The target was the molybdopterin synthase sulfur carrier subunit from a Flavobacteriaceae bacterium.

Target sequence: MKVEIRFFGQLIDKLGLAVYELEVSVLKFEAVRDGIEQAFPALKSMSYQLAQNNAIIEGETALDQSAIDVFPPFSGG

Starting antibody Fv, with heavy (HC) and light (LC) chains each numbered sequentially: VH: QVQLVQSGAEVKKPGSSVKVSCKASGGTYSFYEVSWVRQAPGQGLEWMGGIILKLGQTNYAQKFQGRVTITADESTSTAYMELSSLRSEDTAVYYCARYPDPDEEDSSDYGRGKHIWGQGTTVTVSS VL: QSALTQPASVSASPGQSITISCTGTSSDVELLDFVSWYQQHPGKAPKLLIFDVSKRPSGVSHRFSGSKSGNTASLTISGLQAEDEADYYCASNNKNAREVFGTGTKVTVL

Predicted complex (target, then binder):
């Protein structure tokens, strides 16, 4: 299955891209998190949040095919 | 050119509240985050809190938890910071700052140094 | 929230180089992955000089450079000029995703 990942703010600066197509075997939080961190190892040591449909993804929630947003920690302006 | 324009200076009495506005205008960037930072006279910068606009999710510095409320009205591109139970030590310049969303049509400068600051709002708390 | 510690002041003559340190003092700020540096002249809003540890926004002089080692980030100003006299702040995040500013450094050009 393919899902679009969108990075925001300081994550774009760190990773060098804003959008990534992720392939996962199942649309679940852990599979998406693990897939993202395998593609971008730098994220393993960083704080970030995953969201879908403008809601934070928590626990073992089943996800839909909508894009997944990745938010960094708050930055000062 | 995106600008953040804040509401004007305020003089307040102890125990009252202040609500400062921050309006974004003049640009094509959207914003994912608004942060509020204050600076008391002769002091350093102090982060108060922020909001992730798409989520409506707020996070506040522990020092201000319970006294600060950050909101946004996306229809007017305006964010607000309200500080209650004002004391004399709340006298400061209050800044808003925004970090833009990625702009797919302008891929050359995603997030890179696009921190936008408002001009500051002086709040004076005196009896 | 934990502070990032900076020297209170640094001074040097025009043309010299200075380095301002920014050190996390607790486990809450030991991750310096998103270090920013700001310059602030009196009466002005802060201006971003460095983001993502070492990157310069467009229009910022190459005289400003940033680095990190361990739990310490550094801003270096080379070829010091009179207009560099200002306050300088680092910023990063604690592990609770909250912004933290350093204690600030006043730079004086002699």
């Amino acid at each position: 299955m393919k899902v679009e990942i969108r990075f925001f703010g300081q994550l774009i600066d760190k990773l060098g891209l804003a959008v990534y197509e992720l392939e996962v075997s199942v649309l679940k939080f852990e599979a998406v998190r693990d897939g993202i961190e395998q593609a971008f190892p730098a994220l393993k040591s960083m704080s970030y949040q995953l969201a879908q449909n403008n809601a934070i993804i928590e626990g073992e929630t089943a996800l839909d095919q909508s894009a997944i947003d990745v938010f960094p920690p708050f930055s000062g302006g | 050119q995106v600008q953040l324009v804040q509401s004007g200076a305020e003089v307040k009495k102890p125990g009252s509240s202040v609500k400062v506005s921050c309006k974004a205008s003049g640009g094509t960037y959207s914003f994912y985050e608004v942060s509020w930072v204050r600076q008391a006279p002769g002091q350093g910068l102090e982060w108060m809190g922020g909001i992730i606009l798409k989520l409506g999710q707020t996070n506040y510095a522990q020092k201000f938890q319970g006294r600060v409320t950050i909101t946004a009205d996306e229809s007017t591109s305006t964010a607000y910071m309200e500080l209650s139970s004002l004391r004399s030590e709340d006298t400061a310049v209050y800044y808003c700052a925004r970090y833009p969303d990625p702009d797919e049509e302008d891929s050359s400068d995603y997030g890179r140094g696009k921190h936008i600051w408002g001009q500051g709002t002086t709040v004076t708390v005196s009896s | 929230q934990s502070a990032l510690t900076q020297p209170a002041s640094v001074s040097a003559s025009p043309g010299q180089s200075i380095t301002i340190s920014c050190t996390g003092t607790s486990s809450d700020v030991e991750l310096l992955d998103f270090v920013s540096w700001y310059q602030q002249h009196p009466g002005k809003a802060p201006k971003l000089l460095i983001f993502d540890v070492s990157k310069r926004p467009s229009g910022v002089s190459h005289r400003f450079s940033g680095s990190k080692s361990g739990n310490t980030a550094s801003l270096t100003i080379s070829g010091l000029q009179a207009e560099d006299e200002a306050d300088y702040y680092c910023a990063s995040n604690n592990k609770n995703a909250r912004e933290v500013f350093g204690t600030g450094t006043k730079v004086t050009v002699l």

All structures and outcomes here were predicted by computation, not measured.

The first step was HC Y99N, in CDR-H3. Tyr99 had rested against target Gly9 and hydrogen-bonded to Asp13. By the model's reckoning, the variant was a far weaker binder than the starting baseline. It had no reliable docked position, probably because asparagine was too short to replace the ring and its hydroxyl.

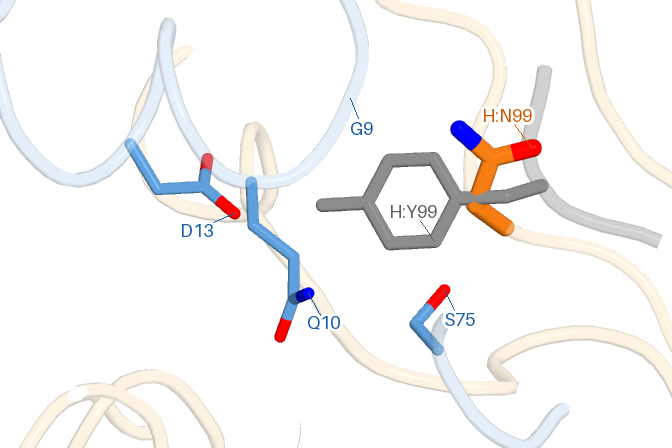
HC Y99N overlaid on the earlier pose near target Gly9, Gln10, Asp13 and Ser75, with the old side chain gray, the new one orange and target residues blue. Each close-up shows one of several predicted models, with close polar atoms joined by dashes; the description keeps to bonds found in a majority of the models.

LC D52E lengthened a CDR-L2 aspartate that touched target Asp13 and formed a salt bridge with Lys14. Taken alone, the mutation was predicted to bind much less tightly than the baseline. No convincing complex emerged; the longer side chain may have carried its negative charge too near Asp13.

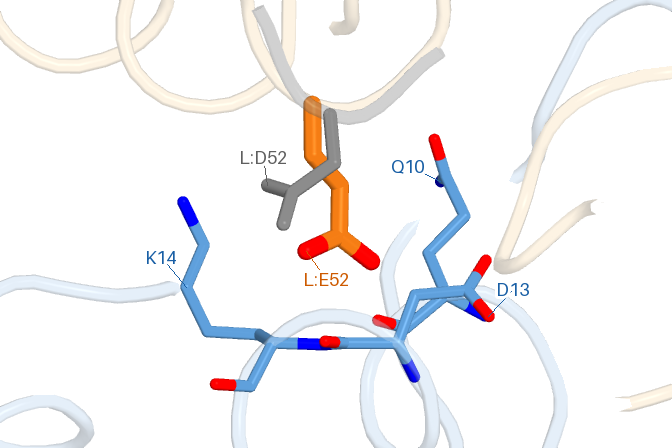
LC D52E overlaid on the earlier pose near target Gln10, Asp13 and Lys14.

LC A97V enlarged a CDR-L3 alanine that lay against target Pro73 and shared a backbone hydrogen bond with Phe74. Predicted binding stayed about level, and the baseline was kept. Valine touched both residues but lost that bond, so the added contact perhaps only offset the losses.

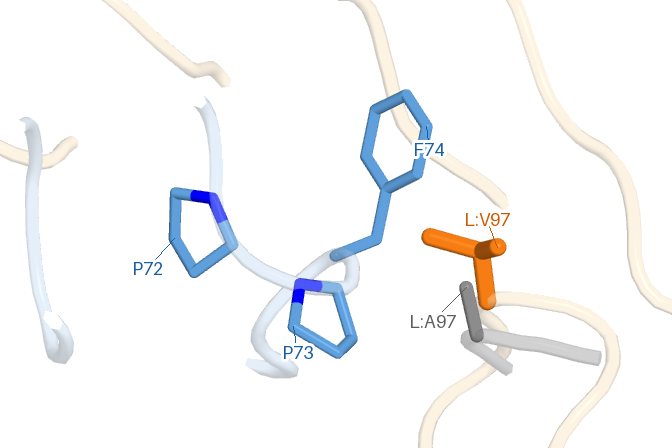
LC A97V beside target Pro72, Pro73 and Phe74.

HC E33R reversed a charge in CDR-H1, where Glu33 had contacted target Phe74 and hydrogen-bonded to Ser75. The modelled result was much worse binding, with no dependable pose. Arginine was plausibly too bulky to fit beside the target's tail.

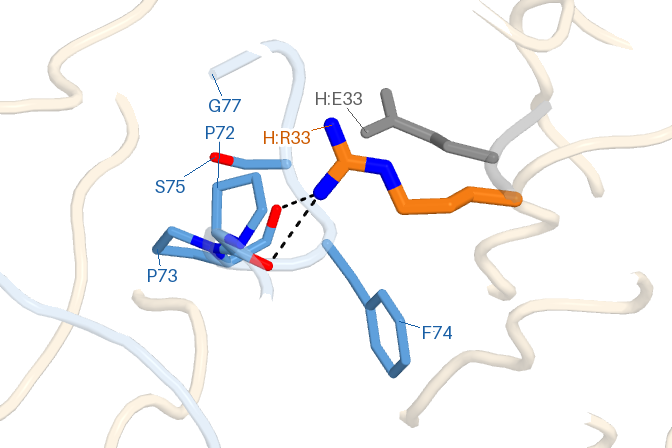
HC E33R with target Pro72, Pro73, Phe74, Ser75 and Gly77.

LC E99A trimmed a CDR-L3 glutamate that touched target Ser75 and Gly76 and hydrogen-bonded to the latter's backbone. With this mutation, binding was expected to be better, and it became the baseline. Ala99 met target Phe74, while HC Glu33 and Trp47 picked up Gly76. Removing a large charged group may have let the tail settle between the chains.

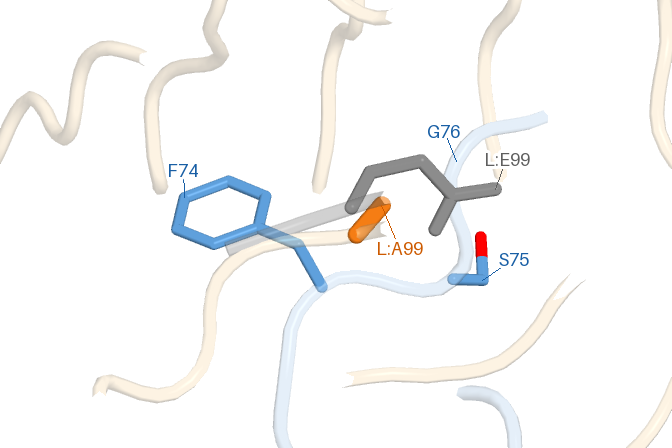
LC E99A beside target Phe74, Ser75 and Gly76.

HC E33N replaced the glutamate that now touched target Phe74 and hydrogen-bonded to Ser75 and Gly76. The model rated this variant far stronger than the baseline, and it was carried forward. Asn33 kept only the Phe74 contact, and HC Ser35 came against target Gly77. Given the arginine result, a compact, neutral side chain seemed to matter more here than those hydrogen bonds.

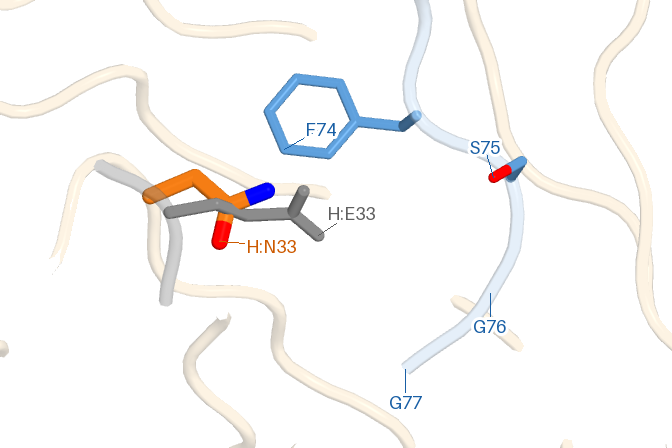
HC E33N beside target Phe74, Ser75, Gly76 and Gly77.

HC I52A shortened a CDR-H2 isoleucine that sat against target Phe71 and Phe74. On its own, the mutation was predicted to loosen binding greatly. The model could not place the variant with confidence, likely because alanine left a gap beside the aromatic rings.

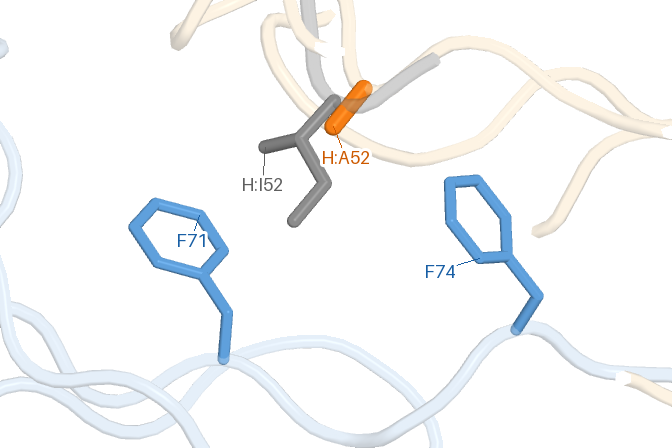
HC I52A with target Phe71 and Phe74.

HC I52L exchanged that same isoleucine, between target Phe71 and Phe74, for its isomer. Computed binding fell sharply. Leucine still touched both rings, although LC Asp52 lost hydrogen bonds to target Gln10 and Lys14. The local contacts did not explain so large a drop.

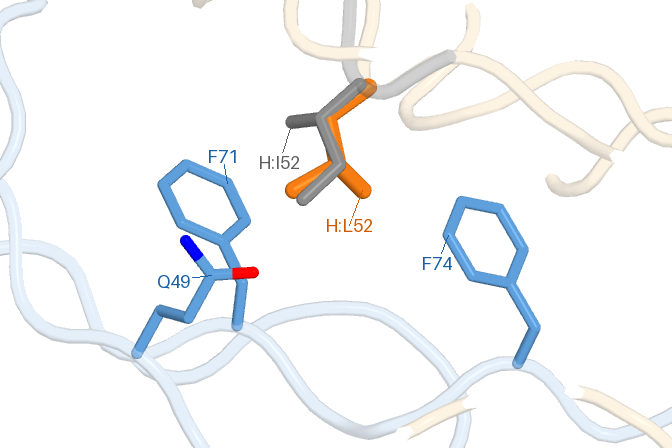
HC I52L near target Gln49, Phe71 and Phe74.

LC D52L removed the aspartate that hydrogen-bonded with target Gln10 and Lys14 and paired with the lysine's charge. The prediction was roughly unchanged binding, so Asp52 stayed. Leucine lay against Gln10, Asp13 and Lys14, suggesting that nonpolar contact could stand in for the salt bridge.

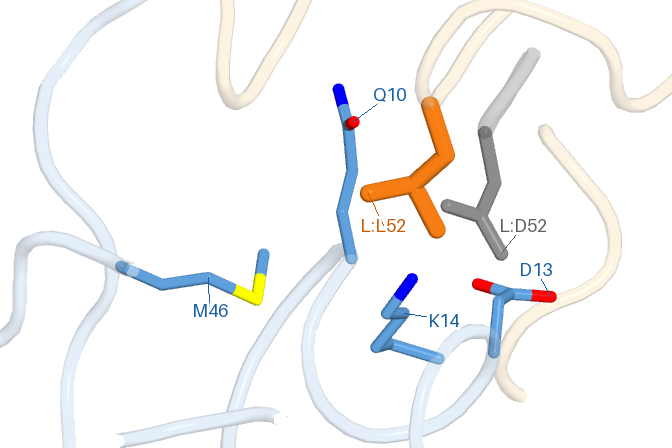
LC D52L near target Gln10, Asp13, Lys14 and Met46.

The next step combined HC N59F and Y99R with LC K55L and N93Y. On the target, HC Asn59 had touched Phe74; HC Tyr99, Gly9, Gln10 and Asp13; LC Lys55, Asp13; and LC Asn93, Pro73 and Ser75. With all four mutations, binding was expected to be far poorer. No credible pose remained. Losing Tyr99 or crowding the tail could have contributed, but neither was isolated.

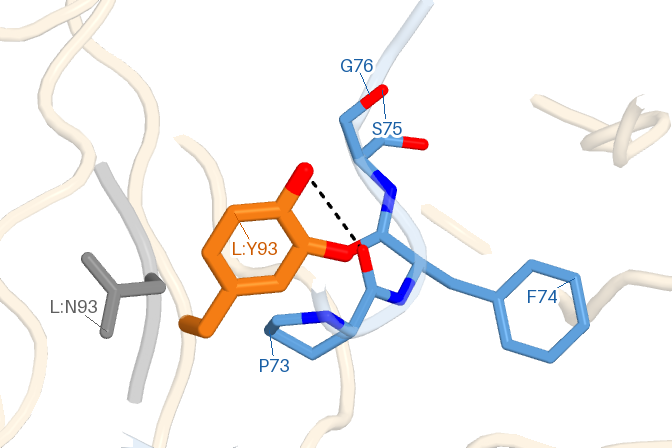
LC N93Y with target Pro73, Phe74, Ser75 and Gly76.

HC G50L added a side chain in CDR-H2, where glycine only grazed target Phe74. By the model's estimate, the variant was much weaker than the baseline. Its placement was uncertain, and there was probably no room for leucine beside the ring.

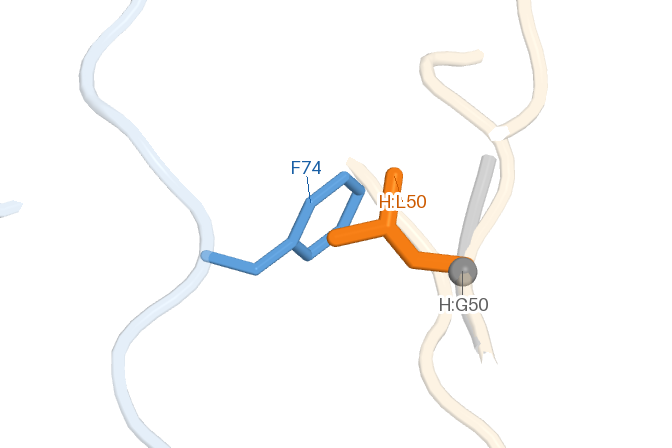
HC G50L overlaid on the earlier pose beside target Phe74.

Another step joined HC Y99N to LC S36T, D52E and N93P. HC Tyr99 and LC Asp52 had held the target's helix from Gln10 to Lys14; LC Ser36 had brushed Ser75, and LC Asn93 had touched Pro73 and Ser75. Together, the mutations were predicted to bind far less tightly. LC Thr36 and Pro93 kept similar contacts, but HC Asn99 left the helix, and LC Glu52 lost the salt bridge and sat near the like-charged target Asp13. Those last two mutations had each been damaging alone, making them the likeliest causes.

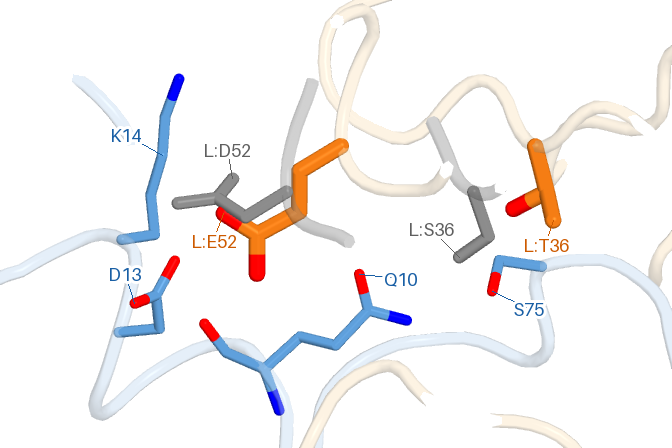
LC D52E and S36T with target Gln10, Asp13, Lys14 and Ser75.

HC I52L, N59Y and D101Q were then combined with LC A97H. HC Ile52 had contacted target Phe71 and Phe74, HC Asn59 had touched Phe74, and HC Asp101 had skimmed Phe8. LC Ala97 had held Pro73 and the Phe74 backbone. Predicted binding rose, and the set became the baseline.

HC Leu52 and LC His97 preserved the old contacts, with the histidine also reaching target Gln49. HC Tyr59 lay against Phe74 and hydrogen-bonded to Gln49. HC Gln101 met Phe8 and Ile12 and bonded to the Gly9 backbone. The broader coverage plausibly helped, but no single mutation could be credited, least of all I52L, which had fared badly alone.

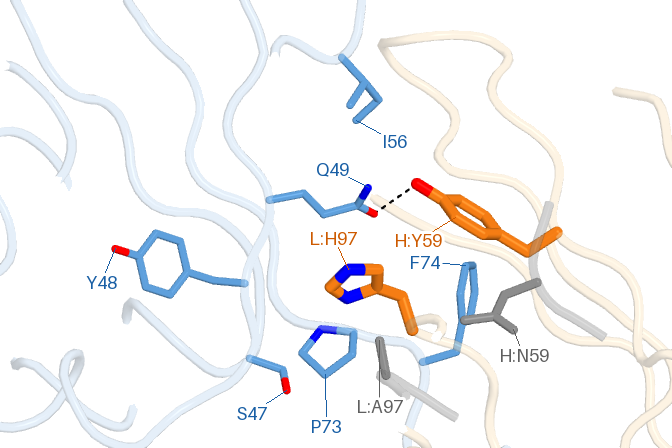
LC A97H and HC N59Y near target Ser47, Tyr48, Gln49, Ile56, Pro73 and Phe74.

HC Y59T shortened the tyrosine that spanned target Gln49 and Phe74. The modelled variant bound worse and was set aside. Threonine retained Phe74 but lost Gln49, supporting the idea that tyrosine's reach and hydroxyl were useful.

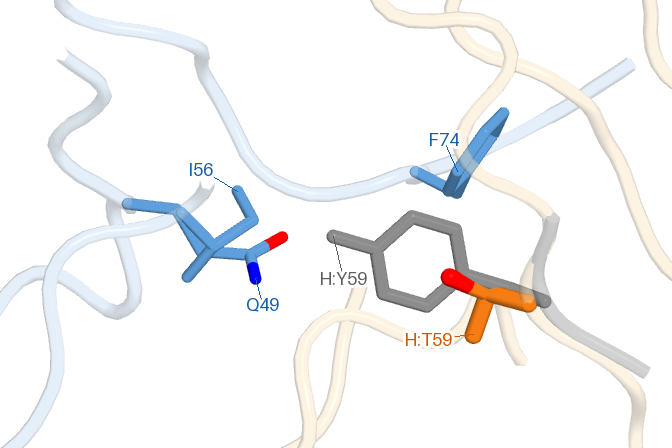
HC Y59T near target Gln49, Ile56 and Phe74.

A further step made HC Y32T, V34R, Y99F and G111V. Tyr32 had covered target Phe8, Gly9, Phe71 and Pro72, while Val34 scarcely met Phe74. Tyr99 had touched Gly9 and Gln10, and both it and the Gly111 backbone had hydrogen-bonded to Asp13. With these mutations, binding was expected to be poorer. Thr32 and Val111 made no lasting target contact, Arg34 stayed marginal, and Phe99 shifted to target Phe74 and Ser75. Losing the aromatic cover and the Asp13 bonds probably hurt, though their shares could not be separated.

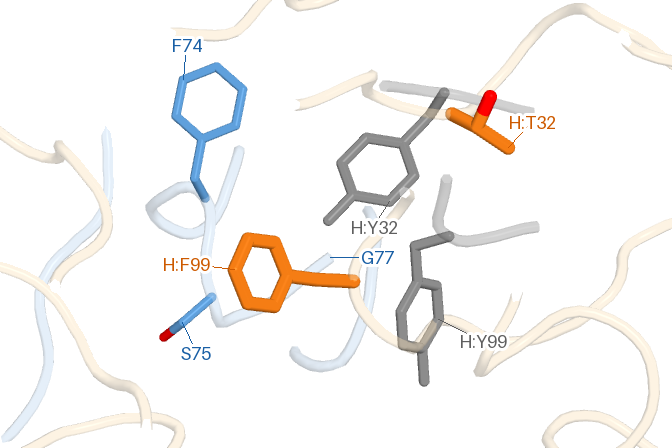
HC Y99F and Y32T with target Phe74, Ser75 and Gly77, the old binder overlaid on the new pose.

The best design carried HC E33N, I52L, N59Y and D101Q with LC A97H and E99A, and was predicted to bind far better than the start.

Final sequence: VH: QVQLVQSGAEVKKPGSSVKVSCKASGGTYSFYNVSWVRQAPGQGLEWMGGILLKLGQTYYAQKFQGRVTITADESTSTAYMELSSLRSEDTAVYYCARYPQPDEEDSSDYGRGKHIWGQGTTVTVSS VL: QSALTQPASVSASPGQSITISCTGTSSDVELLDFVSWYQQHPGKAPKLLIFDVSKRPSGVSHRFSGSKSGNTASLTISGLQAEDEADYYCASNNKNHRAVFGTGTKVTVL

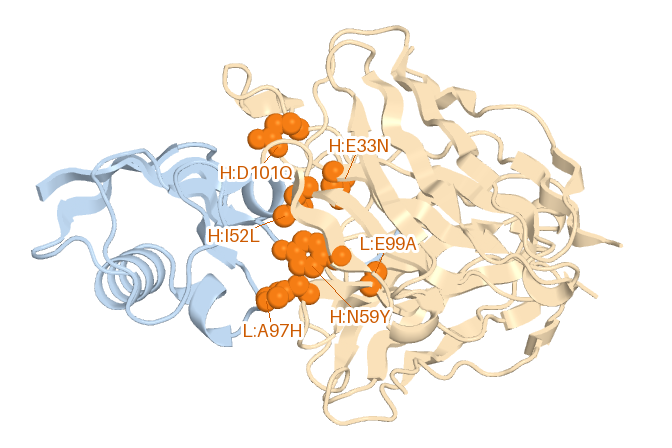
The final complex, with the target pale blue, the binder pale orange and the mutated side chains as orange spheres.

Overall, the predictions favored room for the target's tail, Phe74 to Gly77, between the chains: compact, neutral residues at HC 33 and LC 99, and glycine at HC 50. Target Phe71 and Phe74 called for a large aliphatic side chain at HC 52, with leucine accepted only alongside other mutations. Tyrosine suited HC 59, reaching target Gln49, and HC 99, reaching Asp13. Tyr32 and Gln101 of the HC covered the patch around target Phe8, although neither was tested alone. LC 52 accepted aspartate or leucine beside target Lys14. The predictions argued against glutamate there, shrinking HC 52 or HC 99, and adding bulk at HC 33 or HC 50.